The target was a stress-response A/B barrel domain-containing protein.

Target sequence: MIRHIVFFTAKDEAGIDQIVEGLSILTSIPYARRLEIALNRKSDQLGNDIDVVVYGEFDSESDLAAYKSHDLYREAIRRVRPLRELRLAADYEPSTDVHFAGTSGVGQIARPRRPPGRG

Starting antibody Fv, with heavy chain (HC) and light chain (LC) each numbered sequentially: VH: QVQLQQSGPRLVRPSQTLSLTCAISGDSITKPGLTWSWIRQSPSRGLEWLGRTIAYVGGYNDYAVSVKSRITVNPDTSRNQFTLQLNSVTPEDTALYYCARINNLQGRSGVPFDYWGQGTLVTVSS VL: QSALTQPASVSGSPGQSITISCTGTSSDIGRYNHISWYQQHPDKAPKVLLYEVSKRASGVSSRFSGSKSGNTASLTISGLQAEDQADYHCSSFEGNEISVFGGGTKLTVL

This is the structural model for those sequences.
């Protein structure tokens, strides 16, 4: 399973609702196991610049690719791009591979190797 | 309050075109996040999704494979309504036809078929 | 016609709990969380009860709950009441189809 997370910031605060409306198009695309669009609660103490979050779950890379190549995906981008300032995305697999490795009280972060060539 | 009001002929001859209208009140057909479907119900097939229009993206439509060659769903934004046209009907197209809405804004993951029209029983016979 | 299989009928007495199953495949129920349930009284349009497997639509009693295991979704009605007597339909995404429905289940309250 692949978790697909996208963060957006708006050029203007007044445009946040329009970003959400444009992103709502994505929920009409059938390939995601789950797709959510939500406002950032802005409750973190260190950084609250992100305005809108898209969270998706996909069973395979082929499903994620089909989602990203869908005509409705392009339409969502077309509507959102003039309104957003920043778009940051990450794709990852749910795993226990990222954990502290080592002995009592001292840990190292072990990270799985990522395949090259993903856009 | 959102309401979907159906209209159209209740009797259609074989080989003709079945045509139904769904008029929307309480919302705009072009409101982002809303999509508009036709669904039919018969004793032999139960509920059957036929197709949808995503009026706010202009002309994007999806149709069920079983009717894809015969169906057209069109938005009419000036009248705040959408239509079903089903060509070359046979007695097997006799069914209770519904229009229905999907609301993708509520919950951000979509509420499927949250409002339905009253239903139109269409009989296909000579 | 339906890719989703429901029992044709179920019955229960007032106050009991009943469960209605909806069995599909790995390409619909097993793949998607876009699973919904509808209640339909005689001569009425269907009414959405649950969506996203287990989320209740606005105004729907907490007596209605939903779950999924493998390729089977389930609707549970607790504290059965006379007005629960109706037809119940399940629905899911399937491939490129926006929605496929089960054959429907007639619930009789004894």
């Amino acid at each position: 399973m692949i978790r697909h997370i996208v963060f957006f910031t708006a050029k203007d605060e007044a445009g946040i609702d329009q970003i959400v409306e444009g992103l709502s198009i994505l929920t009409s695309i059938p390939y995601a196991r789950r797709l959510e669009i939500a406002l950032n609660r802005k409750s973190d103490q260190l950084g609250n610049d992100i305005d809108v979050v898209v969270y998706g779950e996909f069973d395979s890379e082929s499903d994620l690719a089909a989602y990203k190549s869908h005509d409705l995906y392009r339409e969502a981008i077309r509507r959102v791009r003039p309104l957003r300032e920043l778009r940051l995305a990450a794709d990852y697999e749910p795993s226990t591979d990222v954990h502290f490795a080592g002995t009592s009280g001292v840990g190292q972060i072990a990270r799985p190797r990522r395949p090259p060539g993903r856009g | 309050q959102v309401q979907l009001q159906q209209s159209g002929p209740r009797l259609v001859r074989p080989s003709q075109t079945l045509s139904l209208t769904c008029a929307i009140s309480g919302d705009s057909i072009t409101k982002p996040g809303l999509t508009w479907s036709w669904i039919r119900q018969s004793p032999s097939r139960g509920l059957e999704w036929l197709g949808r229009t995503i009026a706010y993206v202009g002309g994007y439509n999806d149709y069920a494979v079983s009717v894809k060659s015969r169906i057209t769903v069109n938005p009419d934004t000036s009248r705040n309504q959408f239509t079903l046209q089903l060509n070359s009907v046979t007695p097997e197209d006799t069914a209770l036809y519904y229009c229905a809405r999907i609301n993708n804004l509520q919950g951000r993951s979509g509420v499927p078929f949250d409002y339905w029209g009253q239903g139109t029983l269409v009989t296909v016979s000579s | 016609q339906s890719a989703l299989t429901q029992p044709a009928s179920v019955s229960g007495s007032p106050g009991q709990s009943i469960t209605i199953s909806c069995t599909g495949t790995s390409s619909d129920i097993g793949r998607y969380n876009h699973i919904s349930w509808y209640q339909q009284h005689p001569d009425k349009a269907p009414k959405v009860l649950l969506y996203e497997v287990s989320k209740r639509a606005s105004g729907v009693s907490s007596r209605f709950s939903g779950s999924k295991s493998g390729n089977t979704a389930s609707l549970t009605i607790s504290g059965l009441q006379a007005e629960d007597q109706a037809d119940y339909h399940c629905s899911s995404f399937e491939g490129n189809e926006i929605s496929v429905f089960g054959g429907g289940t007639k619930l009789t309250v004894l």

All structures and binding effects described here were computed, not measured.

## Variant 1

Per the model, HC P32Y with HC Y60M probably impaired recognition of the target. The mutations added an aromatic ring to CDR-H1 and removed one from CDR-H2. Neither the start nor the variant could be placed reliably on the target, so no contacts explained the result.

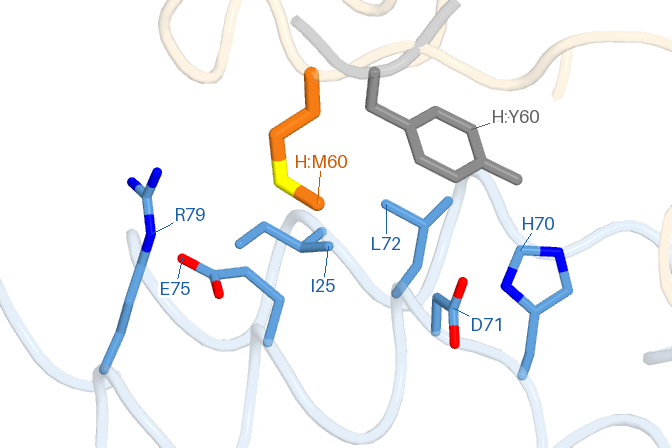
HC Y60M is shown with the old side chain in gray, the new one in orange, and target residues including I25, D71 and L72 in blue. Here and below, any dashes link polar atoms that lie close in one sampled model; the text counts only contacts that most of the models share.

## Variant 2

The HC Y60V variant was predicted to bind worse than the start. A small branched side chain replaced the CDR-H2 tyrosine, and the binding mode stayed uncertain. Made alone, this mutation suggested that tyrosine suited the position better than valine.

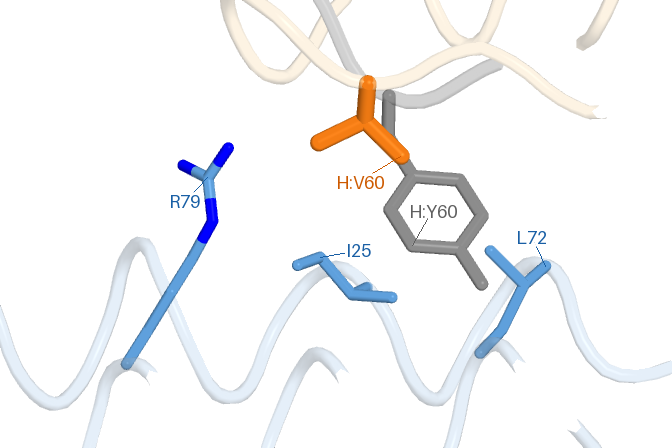
HC Y60V is shown near target I25, L72 and R79, with the old binder overlaid on the new pose.

## Variant 3

With HC Y60W, HC N104L and LC N96L installed, the antibody was expected to be an inferior binder. The CDR-H2 ring grew, and polar amides in CDR-H3 and CDR-L3 became hydrophobic. No dependable pose emerged to show which change mattered.

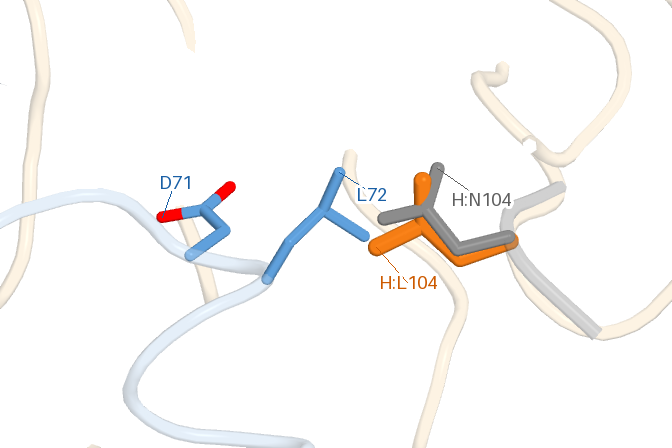
HC N104L is shown near target D71 and L72, with the old binder overlaid on the new pose.

## Variant 4

According to the model, HC I54D, LC G30S and LC F93Y together probably weakened recognition. Each added polarity, in CDR-H2, CDR-L1 and CDR-L3 respectively, but the complex was again too uncertain to interpret. The start remained the running best.

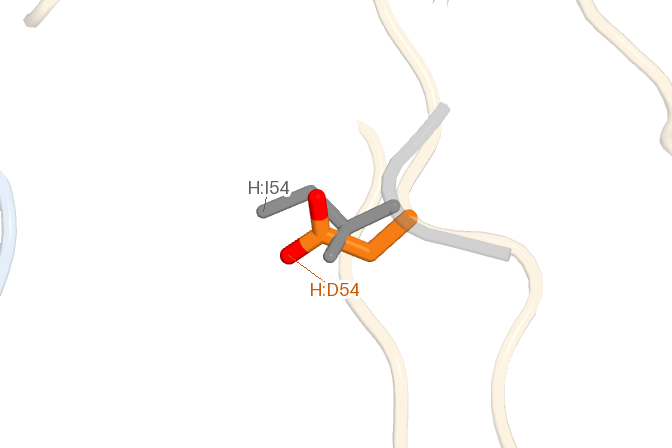
HC I54D is shown with the old binder overlaid on the new pose and no target residue close enough to draw.

## Variant 5

For the variant carrying HC G33F, LC E94I and LC G95P, predicted binding was far better. A defined pose appeared, in which HC F33 of CDR-H1 rested against V20 and S24 on a target helix. Neither new CDR-L3 residue made a consistent contact.

Phenylalanine offered a packing surface that glycine lacked, and proline may have stiffened CDR-L3, but their contributions could not be separated. All three mutations were carried forward in the new running best.

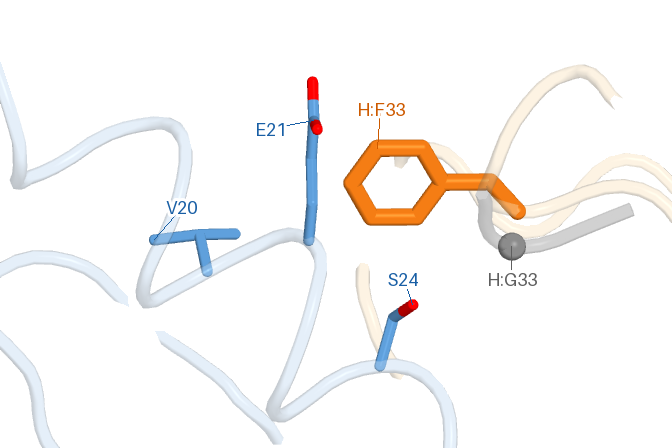
HC G33F is shown beside target V20, E21 and S24.

## Variant 6

With HC F33E and HC S109N installed, the antibody was predicted to be a roughly equivalent binder. Where phenylalanine had packed against target V20 and S24, glutamate only grazed S24 and T27. HC residue 109, in CDR-H3, exchanged hydrogen bonds to the backbone of target L35 for packing against target R34.

Elsewhere, HC P32 met target S24, while HC Y56 lost a hydrogen bond to that serine and gained one to target R79. The new contacts may have offset the losses. The running best was unchanged.

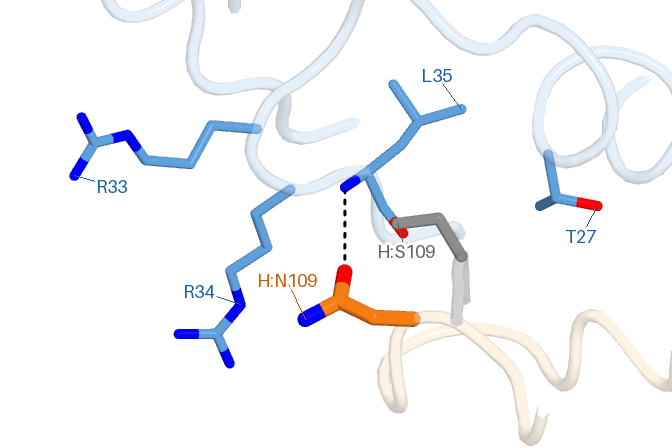
HC S109N is shown with target T27, R33, R34 and L35.

## Variant 7

Per the model, HC V57I with HC R108D probably enhanced recognition of the target. In CDR-H2, valine had lain against target I25, L72 and E75. The longer isoleucine kept I25 and packed against target R79, to which its backbone also hydrogen-bonded. In CDR-H3, arginine had placed a positive charge near target R34, whereas aspartate touched that residue only lightly.

Relief of repulsion and a better fit against the helices were both plausible causes. Hydrogen bonds also formed from HC Y56, LC R31 and LC Y32 to target I25, S62 and D63, respectively. This variant became the running best.

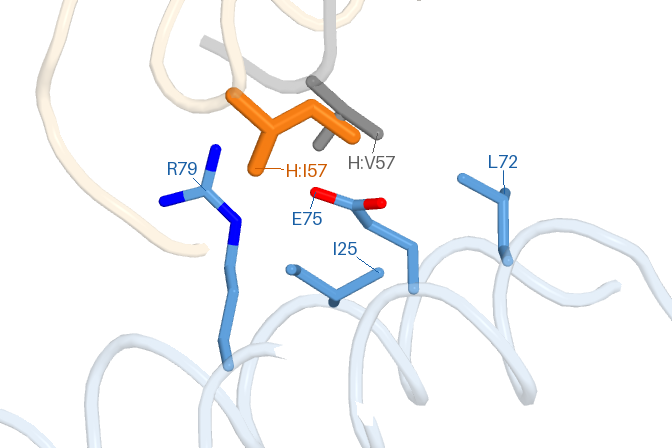
HC V57I is shown among target I25, L72, E75 and R79.

## Variant 8

The variant combining HC G107S and LC Y32I was computed to bind worse. The glycine backbone had hydrogen-bonded to target R34, and the CDR-L1 tyrosine had packed against target Y31 while hydrogen-bonding to target D63. Neither replacement held a lasting contact. Isoleucine lacked the ring and hydroxyl, and serine may have restricted the CDR-H3 backbone, so either could have been responsible.

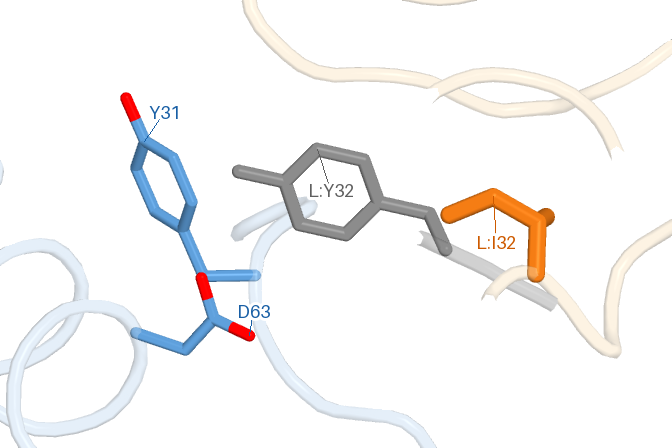
LC Y32I is shown beside target Y31 and D63.

## Variant 9

With LC N33E installed, the antibody was expected to be a poorer binder. Asparagine had only brushed target R33; glutamate packed against it but formed no salt bridge. LC P95 gained contact with target Y31, while LC F93 lost it and LC Y32 lost its hydrogen bond to target D63. Disturbing these neighbors apparently cost more than the complementary charge returned.

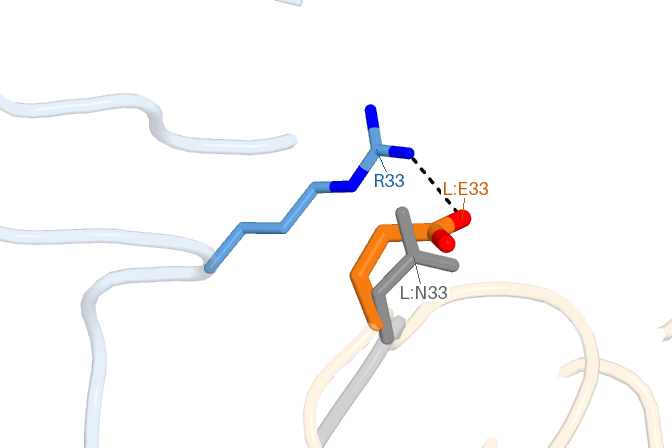
LC N33E is shown beside target R33, with the old binder overlaid on the new pose.

## Variant 10

In the model, LC H34I probably impaired recognition. This CDR-L1 histidine had hydrogen-bonded to the backbone of target loop residues P30 and A32 and leaned against target R33. Isoleucine, whose side chain cannot hydrogen-bond, made only glancing contact with A32. That stretch of backbone seemed to need a polar partner.

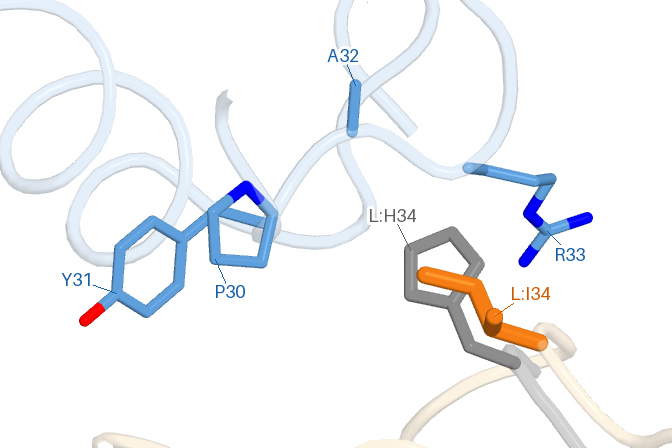
LC H34I is shown with target P30, Y31, A32 and R33.

## Variant 11

For the variant with HC F33G and HC I57V, both returns to starting residues, predicted binding was worse. Phenylalanine had covered target S24, T27 and I37, whereas glycine scarcely reached the first two. Valine retained target I25 but traded the R79 contacts for packing against E75. Reduced side-chain bulk against the helices was a likely cause, though neither mutation was tested alone.

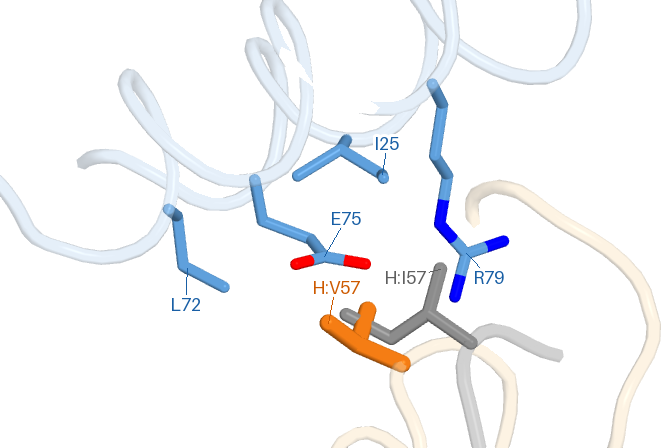
HC I57V is shown among target I25, L72, E75 and R79.

## Variant 12

With HC R52L, HC Y60R and HC S109T installed, the antibody was predicted to be a far inferior binder. HC R52 and S109 had hydrogen-bonded to the backbone of target S28 and R33, respectively, and HC Y60 had rested on target D71 and L72. The variant could no longer be positioned reliably. Removing a hydrogen-bond donor and an aromatic surface from CDR-H2 may have contributed, as may branching at HC 109.

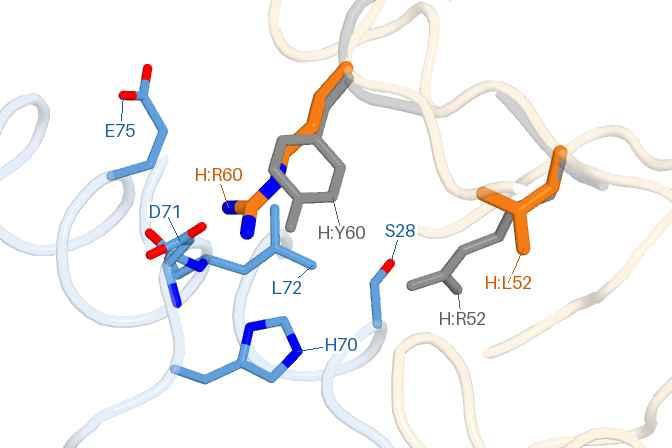
HC Y60R and HC R52L are shown near target S28, D71 and L72, with the variant overlaid on the earlier design's pose.

## Variant 13

Per the model, HC P32K, HC G107Q and HC D108E probably impaired recognition severely. Proline had packed against target E21, the glycine backbone had hydrogen-bonded to target R34, and aspartate had skimmed that same arginine. No trustworthy pose remained. Replacing proline and glycine could have reshaped two loops at once, but there were no new contacts to confirm this.

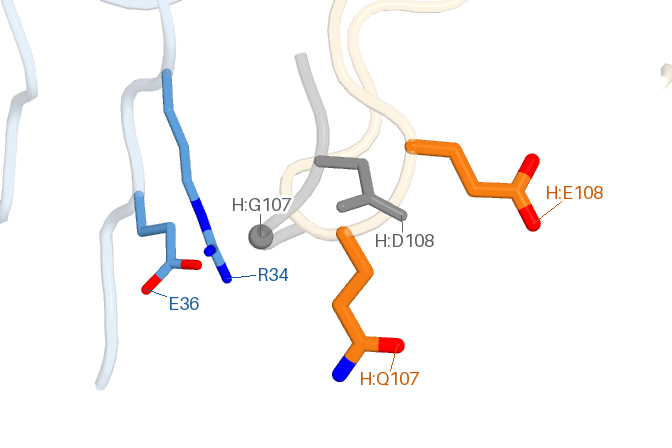
HC G107Q and HC D108E are shown with target R34 and E36.

## Variant 14

The variant carrying HC F33G, HC I54L and HC N104S was computed to bind far worse. Leucine preserved the packing on target L72. Serine still hydrogen-bonded to target T27, but lacked asparagine's packing and its bond to the backbone there. Glycine kept only a faint touch on target S24, and HC Y56 lost its hydrogen bonds to target S24 and I25. The clustered losses suggested a loosened grip on this helix.

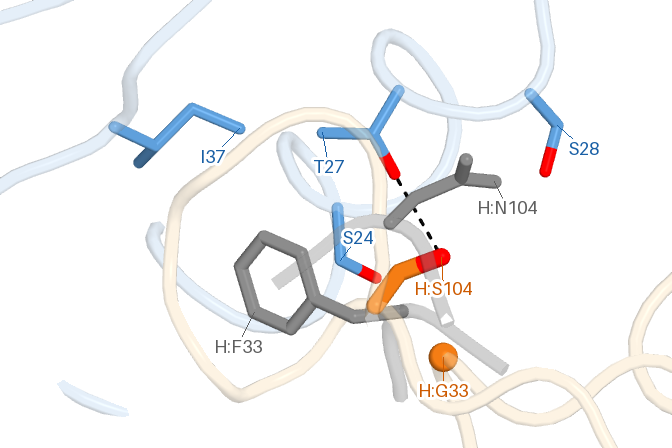
HC F33G and HC N104S are shown with target S24, T27, S28 and I37.

## Variant 15

With HC D108S installed, the antibody was expected to bind about equally well. Aspartate had hardly engaged target R34, while serine packed against R34 and L35 and formed a main-chain hydrogen bond with L35. Contacts elsewhere were both gained and lost. A negative charge thus seemed unnecessary at HC 108, and any earlier benefit there may have come from removing arginine. Variant 7 remained the running best.

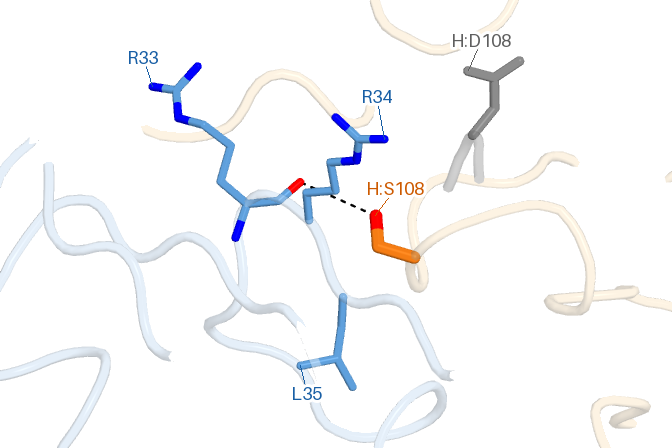
HC D108S is shown near target R33, R34 and L35, with the old binder overlaid on the new pose.

## Variant 16

According to the model, HC V111G probably enhanced recognition greatly. Neither valine nor glycine made a stable target contact, so the effect appeared indirect. Elsewhere in CDR-H3, HC G107 gained a main-chain hydrogen bond with target I37, HC N104 gained a hydrogen bond to target T27, and HC S109 packed against that threonine. HC F33, I57 and Y60 gave up some contact.

Glycine may have freed the loop to settle along the target strand. This variant became the running best.

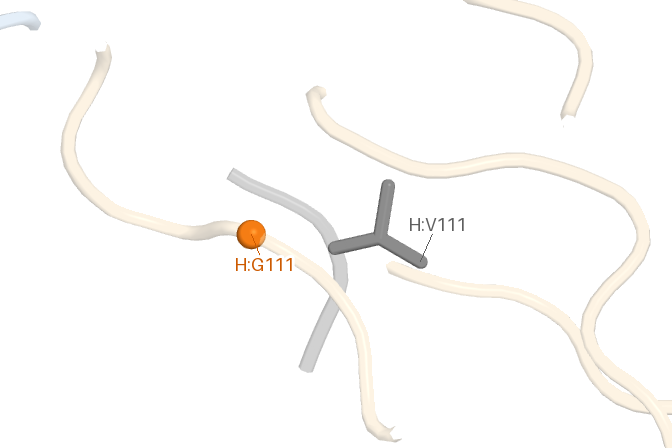
HC V111G is shown with no target residue close enough to draw.

## Variant 17

For the variant with HC G107F and LC Y32S, predicted binding was far worse. Glycine had paired with the backbone of target I37, and tyrosine had packed against target Y31 and A32; neither replacement kept a steady contact. LC G30 and N33 also lost backbone hydrogen bonds to target R33. Gains that included a salt bridge from HC D108 to target R34 apparently could not compensate.

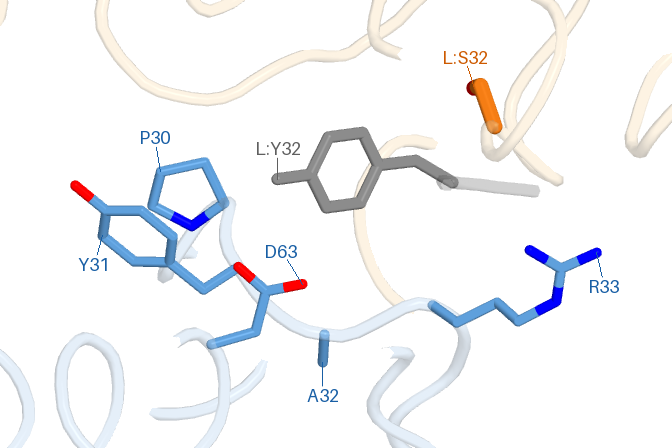
LC Y32S is shown with target P30, Y31, A32, R33 and D63.

## The final design and the target's preferences

Variant 16 was the best overall and was predicted to bind far better than the start. It carried HC G33F, V57I, R108D and V111G, together with LC E94I and G95P.

Final sequence: VH: QVQLQQSGPRLVRPSQTLSLTCAISGDSITKPFLTWSWIRQSPSRGLEWLGRTIAYIGGYNDYAVSVKSRITVNPDTSRNQFTLQLNSVTPEDTALYYCARINNLQGDSGGPFDYWGQGTLVTVSS VL: QSALTQPASVSGSPGQSITISCTGTSSDIGRYNHISWYQQHPDKAPKVLLYEVSKRASGVSSRFSGSKSGNTASLTISGLQAEDQADYHCSSFIPNEISVFGGGTKLTVL

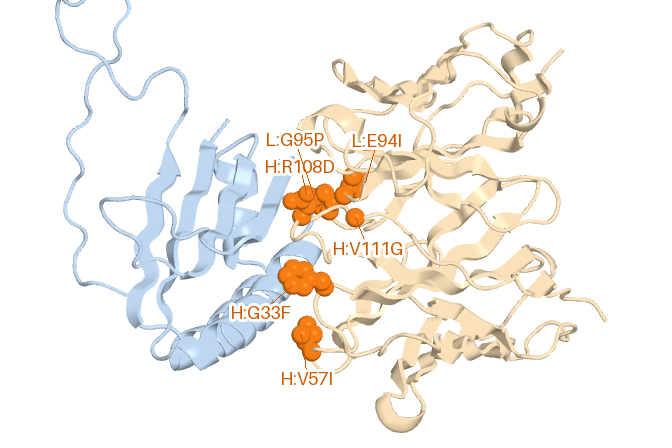
The whole final complex is shown with the target in pale blue, the binder in pale orange, and side chains that differ from the start as orange spheres.

Against the target's helices, the predictions favored substantial packing residues: HC F33 on V20, S24 and T27, HC I57 on I25 and R79, and HC I54 and Y60 on L72. Glutamate was tolerated at HC 33 in one combination, whereas both variants restoring glycine fared worse. Polar groups on HC R52, Y56 and N104 supplied hydrogen bonds along target S24 to S28.

Along the target strand, the favored CDR-H3 used the backbone of HC G107 and S109 to pair with I37 and L35. It had glycine at HC 111, the clearest single improvement, and either aspartate or serine at HC 108. At the target loop around P30 to A32, the model favored aromatic LC Y32 and F93, hydrogen-bonding LC H34, and asparagine over glutamate at LC 33.

The predictions argued against valine at HC 60 or 111 and isoleucine at LC 34. Less certainly, because these were tested only in combinations, they also disfavored arginine at HC 108, larger residues at HC 107, and loss of the ring at LC 32.